Mutating a nanobody against a 3-ketoacyl-CoA thiolase

The target was a 3-ketoacyl-CoA thiolase, possibly just one domain of it, from an Actinomycetes bacterium: MTIDWLLRDTAAPSDVAPLSEYLAGSAEGKLMLPFCAACQHPLDLDQLHCDECAHQVRVWQIVEPAGRVTVSIMMNRVDARYVKQEAAYPVIEVSLNSGHRIIVSTSTVSDAPIASGTEVRLEFVQVGTQYIPRIINTAVKG

The starting binder was a 113-residue nanobody (VHH): QVQLVESGGGLVQPGRSLRLSCAASGYTISDYISAWYRQAPGKQRELVASIAIDGYTYYADSVKGRFTISRDNGKNTVYLQMNSLKPEDTAVYYCNVNARLYWGQGTQVTVSS

Predicted complex (target, then binder):
């Protein structure tokens, strides 16, 4: 697995609830995301209640690390405590085939957004002792 | 080439039992949520039971205490034990794997005198 081009080790997510299952999956190269136990609706990582049926129990499983770009912007704000890059970097929302939405950047340096509707896959990169997903991209000038 | 093959359906009298099986191939069920859904004539498909990768089970209120979902990871198979069957349980039962993503073709269960 490759060291992340964008985040400093100080930005590594903490292995605490609600992230424990997500980070454990990422360390094995698996995208672990939550679902409603009652209706199987996909839930965001920090979501406590199902927004379809209000049930409060979450269950986890591996999802396909693939989907479509829905929003892509270039982030101009750079916090040097957490970000290695001095220039703008892409921040991309992906609607996964599972129905989850995830906000990620690219796995290698990128100076351009990805067009909405583009089909993408994710891979995992290392930040400190943790692993996080990134959009697989071909290297472009940084 | 995920395949889900259901078996065990049939015609039974009220109060009897059936055991449905769903054999998966091309897919490792231990990594995913597995479920049984059913659809009665004129009704929407409904979740009957689900089993999460950590073993957590959920049951619809209408079947609690009568139905048990289980799995055998070595056989890559999900089961639904249906006890104390009622006419209201009559439906096509569908195996589901990966949270509503993959479906079997269904097996008919008919509970009738």
């Amino acid at each position: 697995m490759t060291i992340d081009w964008l985040l400093r080790d100080t930005a590594a997510p903490s292995d605490v609830a609600p992230l424990s299952e997500y980070l454990a999956g990422s360390a094995e190269g698996k995208l672990m995301l939550p679902f409603c136990a009652a209706c199987q609706h996909p839930l965001d990582l920090d979501q406590l209640h199902c927004d379809e049926c209000a049930h409060q129990v979450r269950v986890w499983q591996i999802v396909e690390p693939a989907g479509r770009v829905t929003v892509s912007i270039m982030m101009n704000r750079v916090d040097a405590r957490y970000v290695k890059q001095e220039a703008a970097y892409p921040v991309i929302e992906v609607s996964l085939n599972s129905g989850h939405r995830i906000i990620v950047s690219t796995s290698t340096v990128s100076d351009a957004p990805i067009a909405s509707g583009t089909e993408v896959r994710l891979e995992f990169v290392q930040v400190g002792t943790q692993y996080i997903p990134r959009i697989i991209n071909t290297a472009v000038k940084g | 080439q995920v395949q889900l093959v259901e078996s065990g359906g049939g015609l039974v009298q009220p109060g009897r039992s059936l055991r449905l099986s769903c054999a998966a191939s091309g897919y490792t069920i231990s990594d995913y949520i597995s479920a049984w859904y059913r659809q009665a004539p004129g009704k929407q498909r409904e979740l009957v039971a689900s089993i999460a990768i950590d073993g957590y089970t959920y049951y619809a209120d209408s079947v609690k205490g009568r139905f048990t979902i289980s799995r055998d990871n070595g056989k890559n198979t999900v089961y639904l034990q249906m006890n104390s069957l009622k006419p209201e349980d009559t439906a096509v039962y569908y195996c589901n794997v990966n949270a509503r993503l993959y479906w079997g073709q269904g097996t008919q269960v008919t509970v009738s005198s």

The target site comprised strand residues Met32, Phe35 and Val59 to Ile62, loop residues Lys30, Ala37 to Gln40, Pro42, His55 and Val57, and helical Glu21 and Glu28. The nanobody met it with its three binding loops, CDR1 to CDR3, and some framework. Numbering runs sequentially along each chain, without an antibody scheme, and every mutation is in the binder. All structures and mutational effects were inferred from a prediction model, not measured.

Step 1. Consider Tyr32Trp + Ser50Pro + Tyr56Arg + Arg100Glu. Relative to the starting design, predicted affinity was greatly lowered, and no reliable pose emerged. Binder Tyr32 had rested on target Gln61 and Ile62, and binder Tyr56 on target Ala37, Val57 and Val59. Binder Arg100 had lain against target Gln40, while Ser50 only grazed the site. A charged arginine may have suited the nonpolar patch poorly, but any of the four mutations could have been responsible.

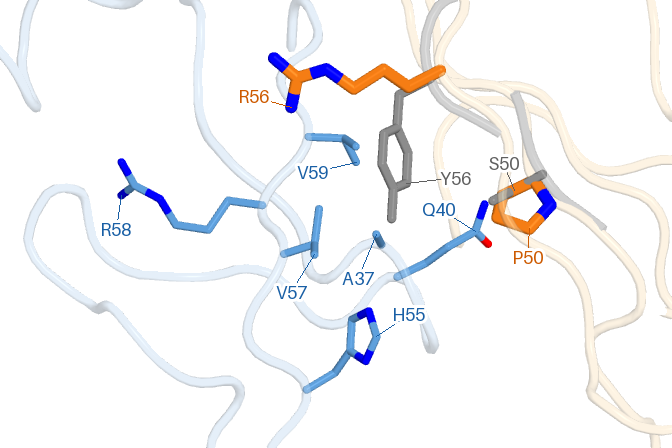
Tyr56Arg and Ser50Pro, overlaid on the earlier pose near target Ala37, Gln40, Val57 and Val59, with old side chains gray, new ones orange and target residues blue. Each close-up shows one of several predicted models, with close polar atoms joined by dashes; some don't hold up in repeat predictions, and the text doesn't count them.

Step 2. The Asp31Tyr + Ile53Ser + Thr57Leu + Ala99Pro variant, modelled with the target, seemed a far weaker binder and could not be placed with confidence. Binder Asp31, Ile53 and Ala99 had touched target Ile62, Trp60 with Gln61, and Phe35, respectively; Thr57 had no stable contact. Proline restricts the backbone and may have distorted CDR3, though its effect was not isolated. The starting design remained the running best.

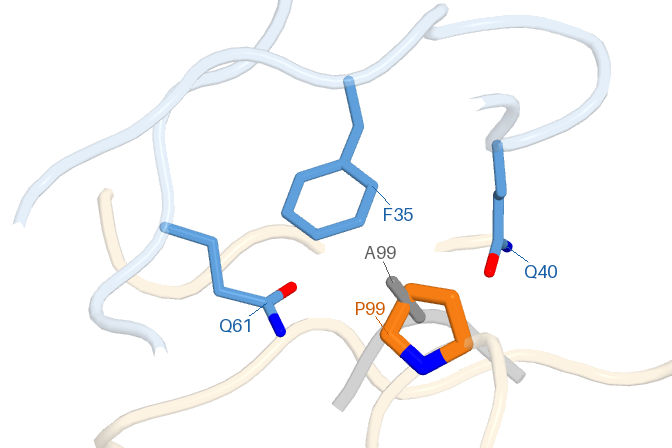
Ala99Pro beside target Phe35, Gln40 and Gln61.

Step 3. Within CDR2, Tyr58His increased predicted affinity and was carried forward. The tyrosine had contacted target Ala37, Ala38 and His55, whereas histidine touched only the alanines. The smaller ring may have fitted this loop more comfortably, although the contacts alone did not explain the gain.

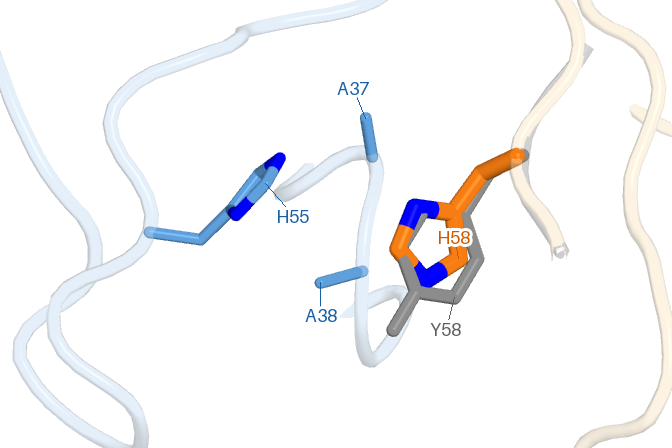
Tyr58His beside target Ala37, Ala38 and His55.

Step 4. In silico, the affinity of Ala35Ser + Asp54Arg + Ala99Val improved over the running best, and all three were kept. In CDR1, Ser35 hydrogen-bonded to target Gln40, which alanine had only brushed. In CDR2, Arg54 formed a salt bridge with target Glu21, where the like-charged aspartate had found no lasting partner. In CDR3, Val99 kept alanine's contact with target Phe35, added Gln40 and Gln61, and made a backbone hydrogen bond to Gln61. Elsewhere, binder Leu47 replaced Tyr37 in packing against target Gln40, and binder Ile53 left target Gln61. Each mutation was chemically plausible, but their contributions could not be separated.

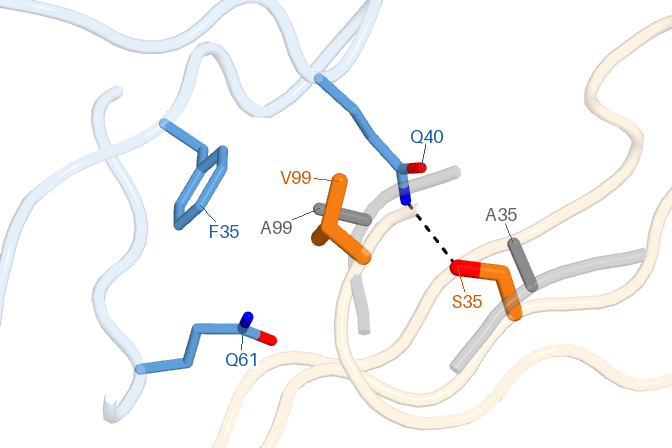
Ala99Val and Ala35Ser beside target Phe35, Gln40 and Gln61.

Step 5. With Arg54Asp + His58Tyr + Val99Pro introduced, predicted affinity fell sharply, leaving no dependable pose, and the variant was dropped. It removed the positive charge facing target Glu21, undid step 3, and substituted proline, which has no backbone NH, for a residue whose backbone had bonded to target Gln61. All three could have contributed.

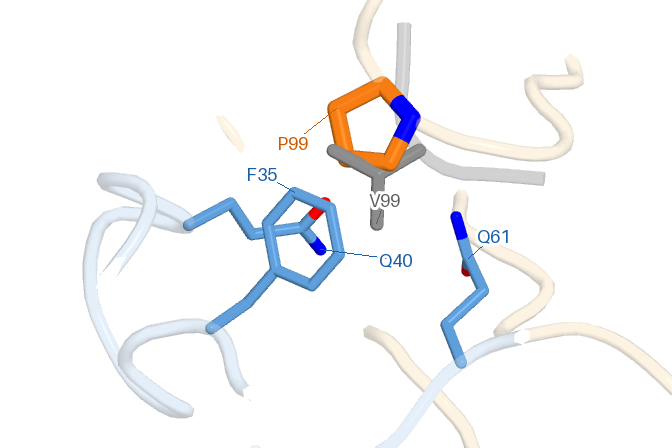
Val99Pro beside target Phe35, Gln40 and Gln61.

Step 6. Under Ile33Thr + Ser35Leu + Ser50Asn, computed affinity went far down, and the binder's position became uncertain. Binder Ile33 had nestled against target Phe35, Val59 and Gln61, with a backbone hydrogen bond to the last. Threonine offered less nonpolar surface, and leucine lacked the hydroxyl with which Ser35 could bond to target Gln40. Asparagine added bulk where Ser50 had skimmed target Ala37 and Gln40. The cause stayed unresolved, and none was kept.

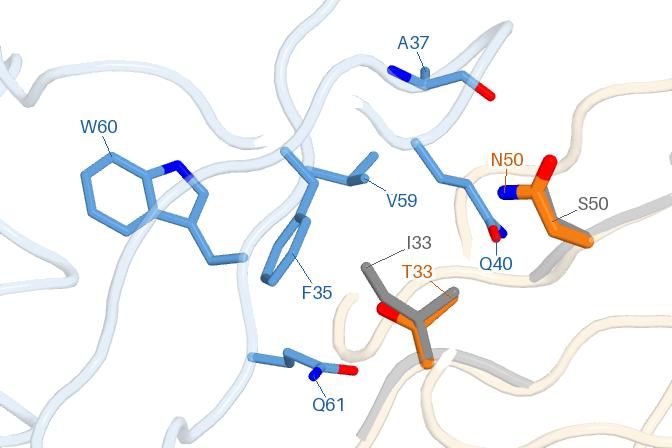
Ile33Thr and Ser50Asn, overlaid on the earlier pose near target Phe35, Ala37, Gln40, Val59 and Gln61.

Step 7. Consider Asn98Val, in CDR3. Relative to the running best, predicted affinity was greatly lowered. Asparagine had hydrogen-bonded to target Gln61, but valine, with no polar side-chain group, scarcely reached it. Since this mutation came alone, it suggested that the bond mattered considerably. Asn98 stayed.

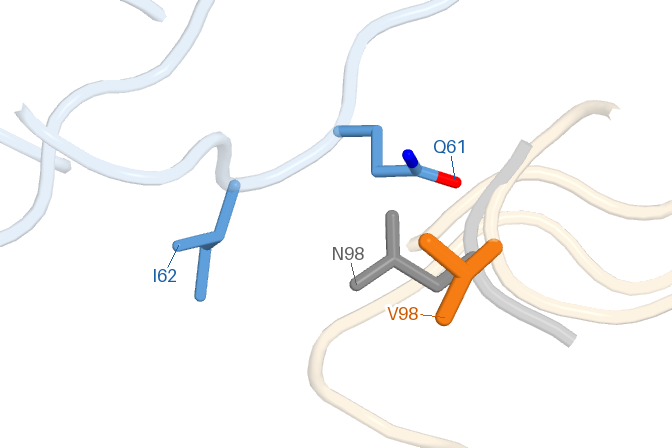
Asn98Val beside target Gln61 and Ile62.

Step 8. The Tyr32Ile + Ile33Arg + Ser50Gly + Tyr56Ser variant appeared a much weaker binder in the model, with no convincing pose, and was discarded. It removed two aromatic rings from the interface and put a charge where binder Ile33 had met target Phe35 and Val59. Lost hydrophobic packing was a reasonable inference, though no single mutation could be blamed.

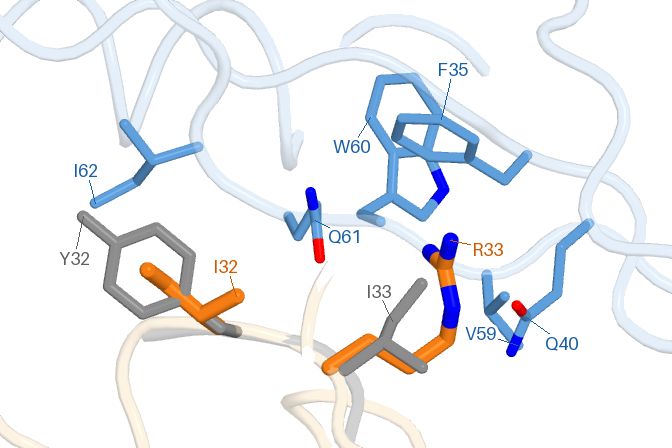
Ile33Arg and Tyr32Ile, overlaid on the earlier pose near target Phe35, Val59, Gln61 and Ile62.

Step 9. Within the binder, Asp31Tyr + Tyr56Phe + His58Tyr decreased predicted affinity steeply, and no trustworthy complex resulted. By then, binder Asp31 had a salt bridge to target Lys30 and a backbone-to-backbone hydrogen bond with target Ile62. The mutations removed that charge, stripped the hydroxyl from Tyr56 and restored the less favored ring at 58. Which mattered most was unclear, and the step 4 design stood.

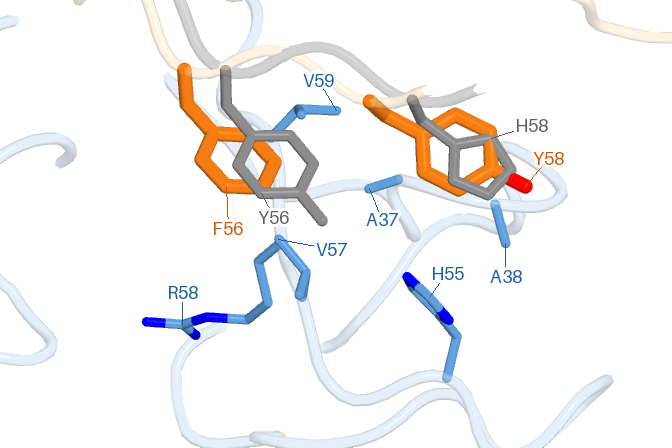
Tyr56Phe and His58Tyr beside target Ala37, Ala38, His55, Val57 and Val59.

Step 10. In silico, the affinity of Thr28Asp + Asp31Tyr + Ile53Gly + Leu101Ile improved, making it the running best. Tyr31 still lay against target Ile62 but lost the salt bridge and backbone bond. Binder position 53 went from brushing target Glu21, Met32 and Trp60 to brushing only Trp60, and binder positions 28 and 101 made no stable contact before or after. Binder Arg100 gained a hydrogen bond to the backbone of target Gln40. These contacts did not clearly explain the gain, but Asp31Tyr, also present in steps 2 and 9, was evidently tolerable here.

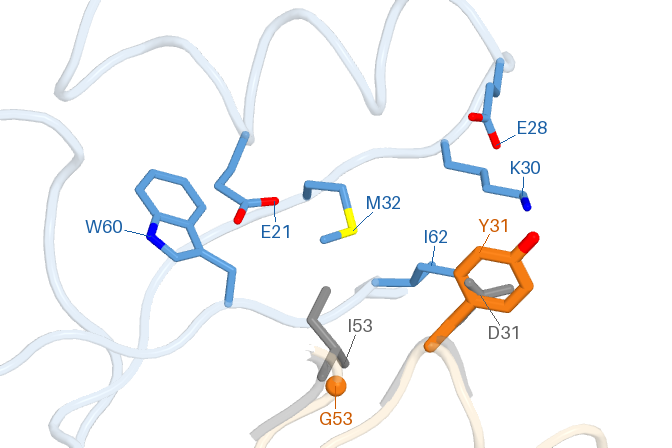
Asp31Tyr and Ile53Gly beside target Glu21, Glu28, Lys30, Met32, Trp60 and Ile62.

Step 11. With Tyr31Asn introduced, predicted affinity held roughly steady. Both residues leaned on target Ile62, so an aromatic ring seemed unnecessary for that contact. The running best retained Tyr31.

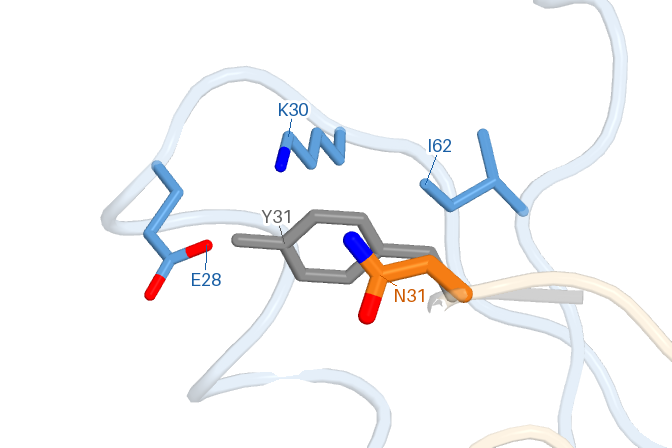
Tyr31Asn beside target Glu28, Lys30 and Ile62.

Step 12. Under Val99Gly, computed affinity dropped heavily, and the model found no secure pose. Valine had packed against target Phe35, Gln40 and Gln61. Glycine left no side chain to fill that space and may also have loosened CDR3. Val99 was retained.

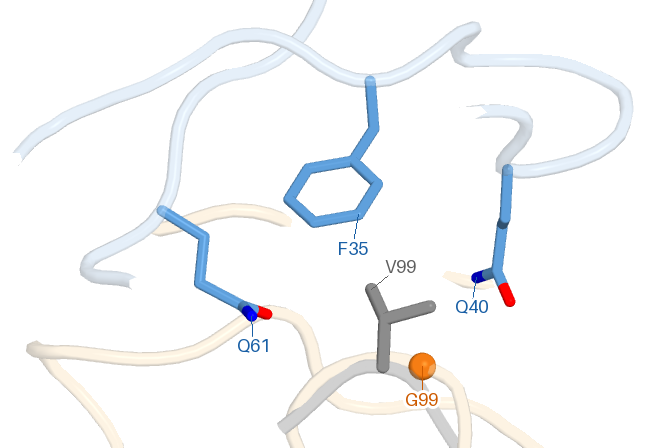
Val99Gly, overlaid on the earlier pose near target Phe35, Gln40 and Gln61.

Step 13. Consider Ile29Leu, in CDR1. Relative to the running best, predicted affinity was raised, and the mutation was kept. Neither residue touched the target consistently, so the effect was probably indirect, perhaps through the shape of the loop. In the resulting design, nearby Tyr31 hydrogen-bonded to target Glu28, packed against target Lys30 and again made the backbone bond with target Ile62.

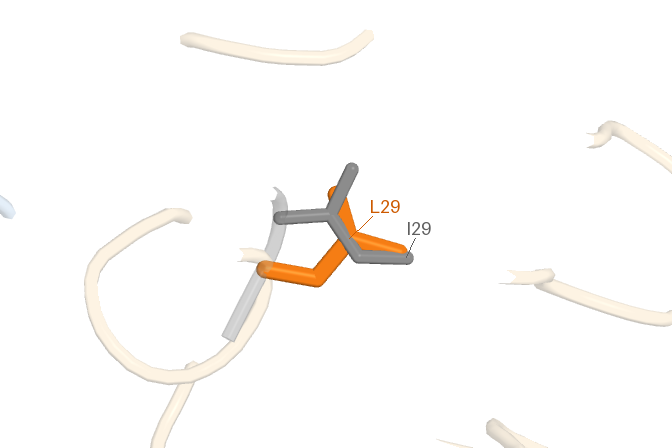
Ile29Leu, with no target residue near enough to be drawn.

Step 14. The His58Tyr + Asn98Asp + Val99Pro variant, modelled in complex, seemed far weaker as a binder, lacked a credible pose and was set aside. Besides enlarging the ring against target Ala37 and Ala38, it altered both CDR3 residues that had bonded to target Gln61. Aspartate cannot donate a side-chain hydrogen bond as asparagine can, but its effect was confounded with the other two.

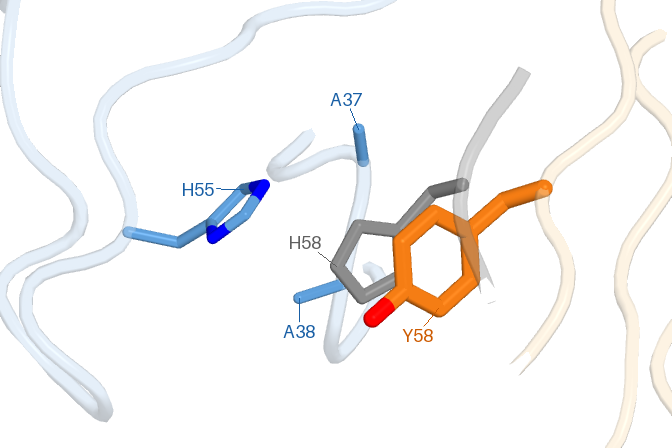
His58Tyr beside target Ala37, Ala38 and His55.

Step 15. Within CDR1, Tyr31Val decreased predicted affinity and was not kept. Valine preserved the packing and backbone bond with target Ile62 but lost target Glu28 and Lys30. Because asparagine had been tolerated, albeit before Ile29Leu, the cause may have been valine's lack of polarity or its branching close to the backbone.

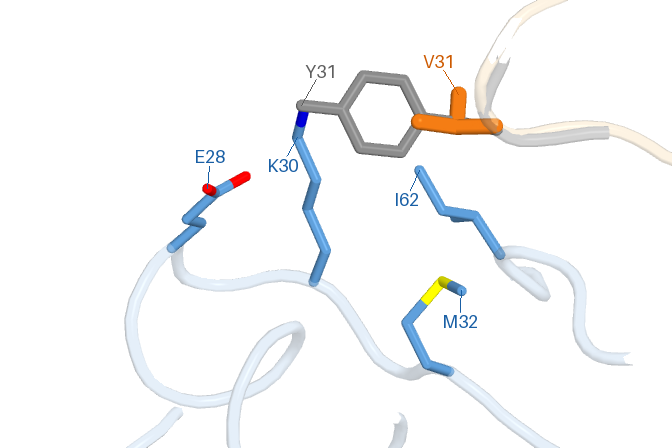
Tyr31Val beside target Glu28, Lys30, Met32 and Ile62.

The best design was that of step 13, with a confidently modelled interface and far higher predicted affinity than the start: QVQLVESGGGLVQPGRSLRLSCAASGYDLSYYISSWYRQAPGKQRELVASIAGRGYTHYADSVKGRFTISRDNGKNTVYLQMNSLKPEDTAVYYCNVNVRIYWGQGTQVTVSS

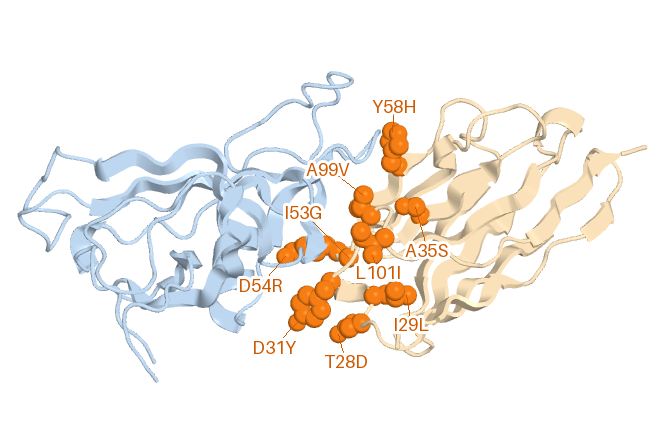
The final complex, with the target pale blue, the binder pale orange and side chains that differ from the start as orange spheres.

Overall, the predictions favored an interface built around target Phe35, Gln40 and Gln61. The clearest preferences in the binder were for a hydrogen-bonding asparagine at 98, a compact hydrophobic valine at 99, histidine over tyrosine at 58, and leucine over isoleucine at 29. Position 31 appeared to suit a side chain with a polar group, such as tyrosine or asparagine.

Other features were never tested alone. Binder Ile33 and Tyr56 covered the nonpolar surface around target Val59, binder Ser35, Tyr37 and Arg100 hydrogen-bonded to target Gln40, and binder Arg54 paired with target Glu21. The predictions argued against valine at binder positions 31 or 98 and glycine at 99. Less firmly, since these came only in combinations, they disfavored proline at 99 and replacing Ile33, Ser50 or Tyr56.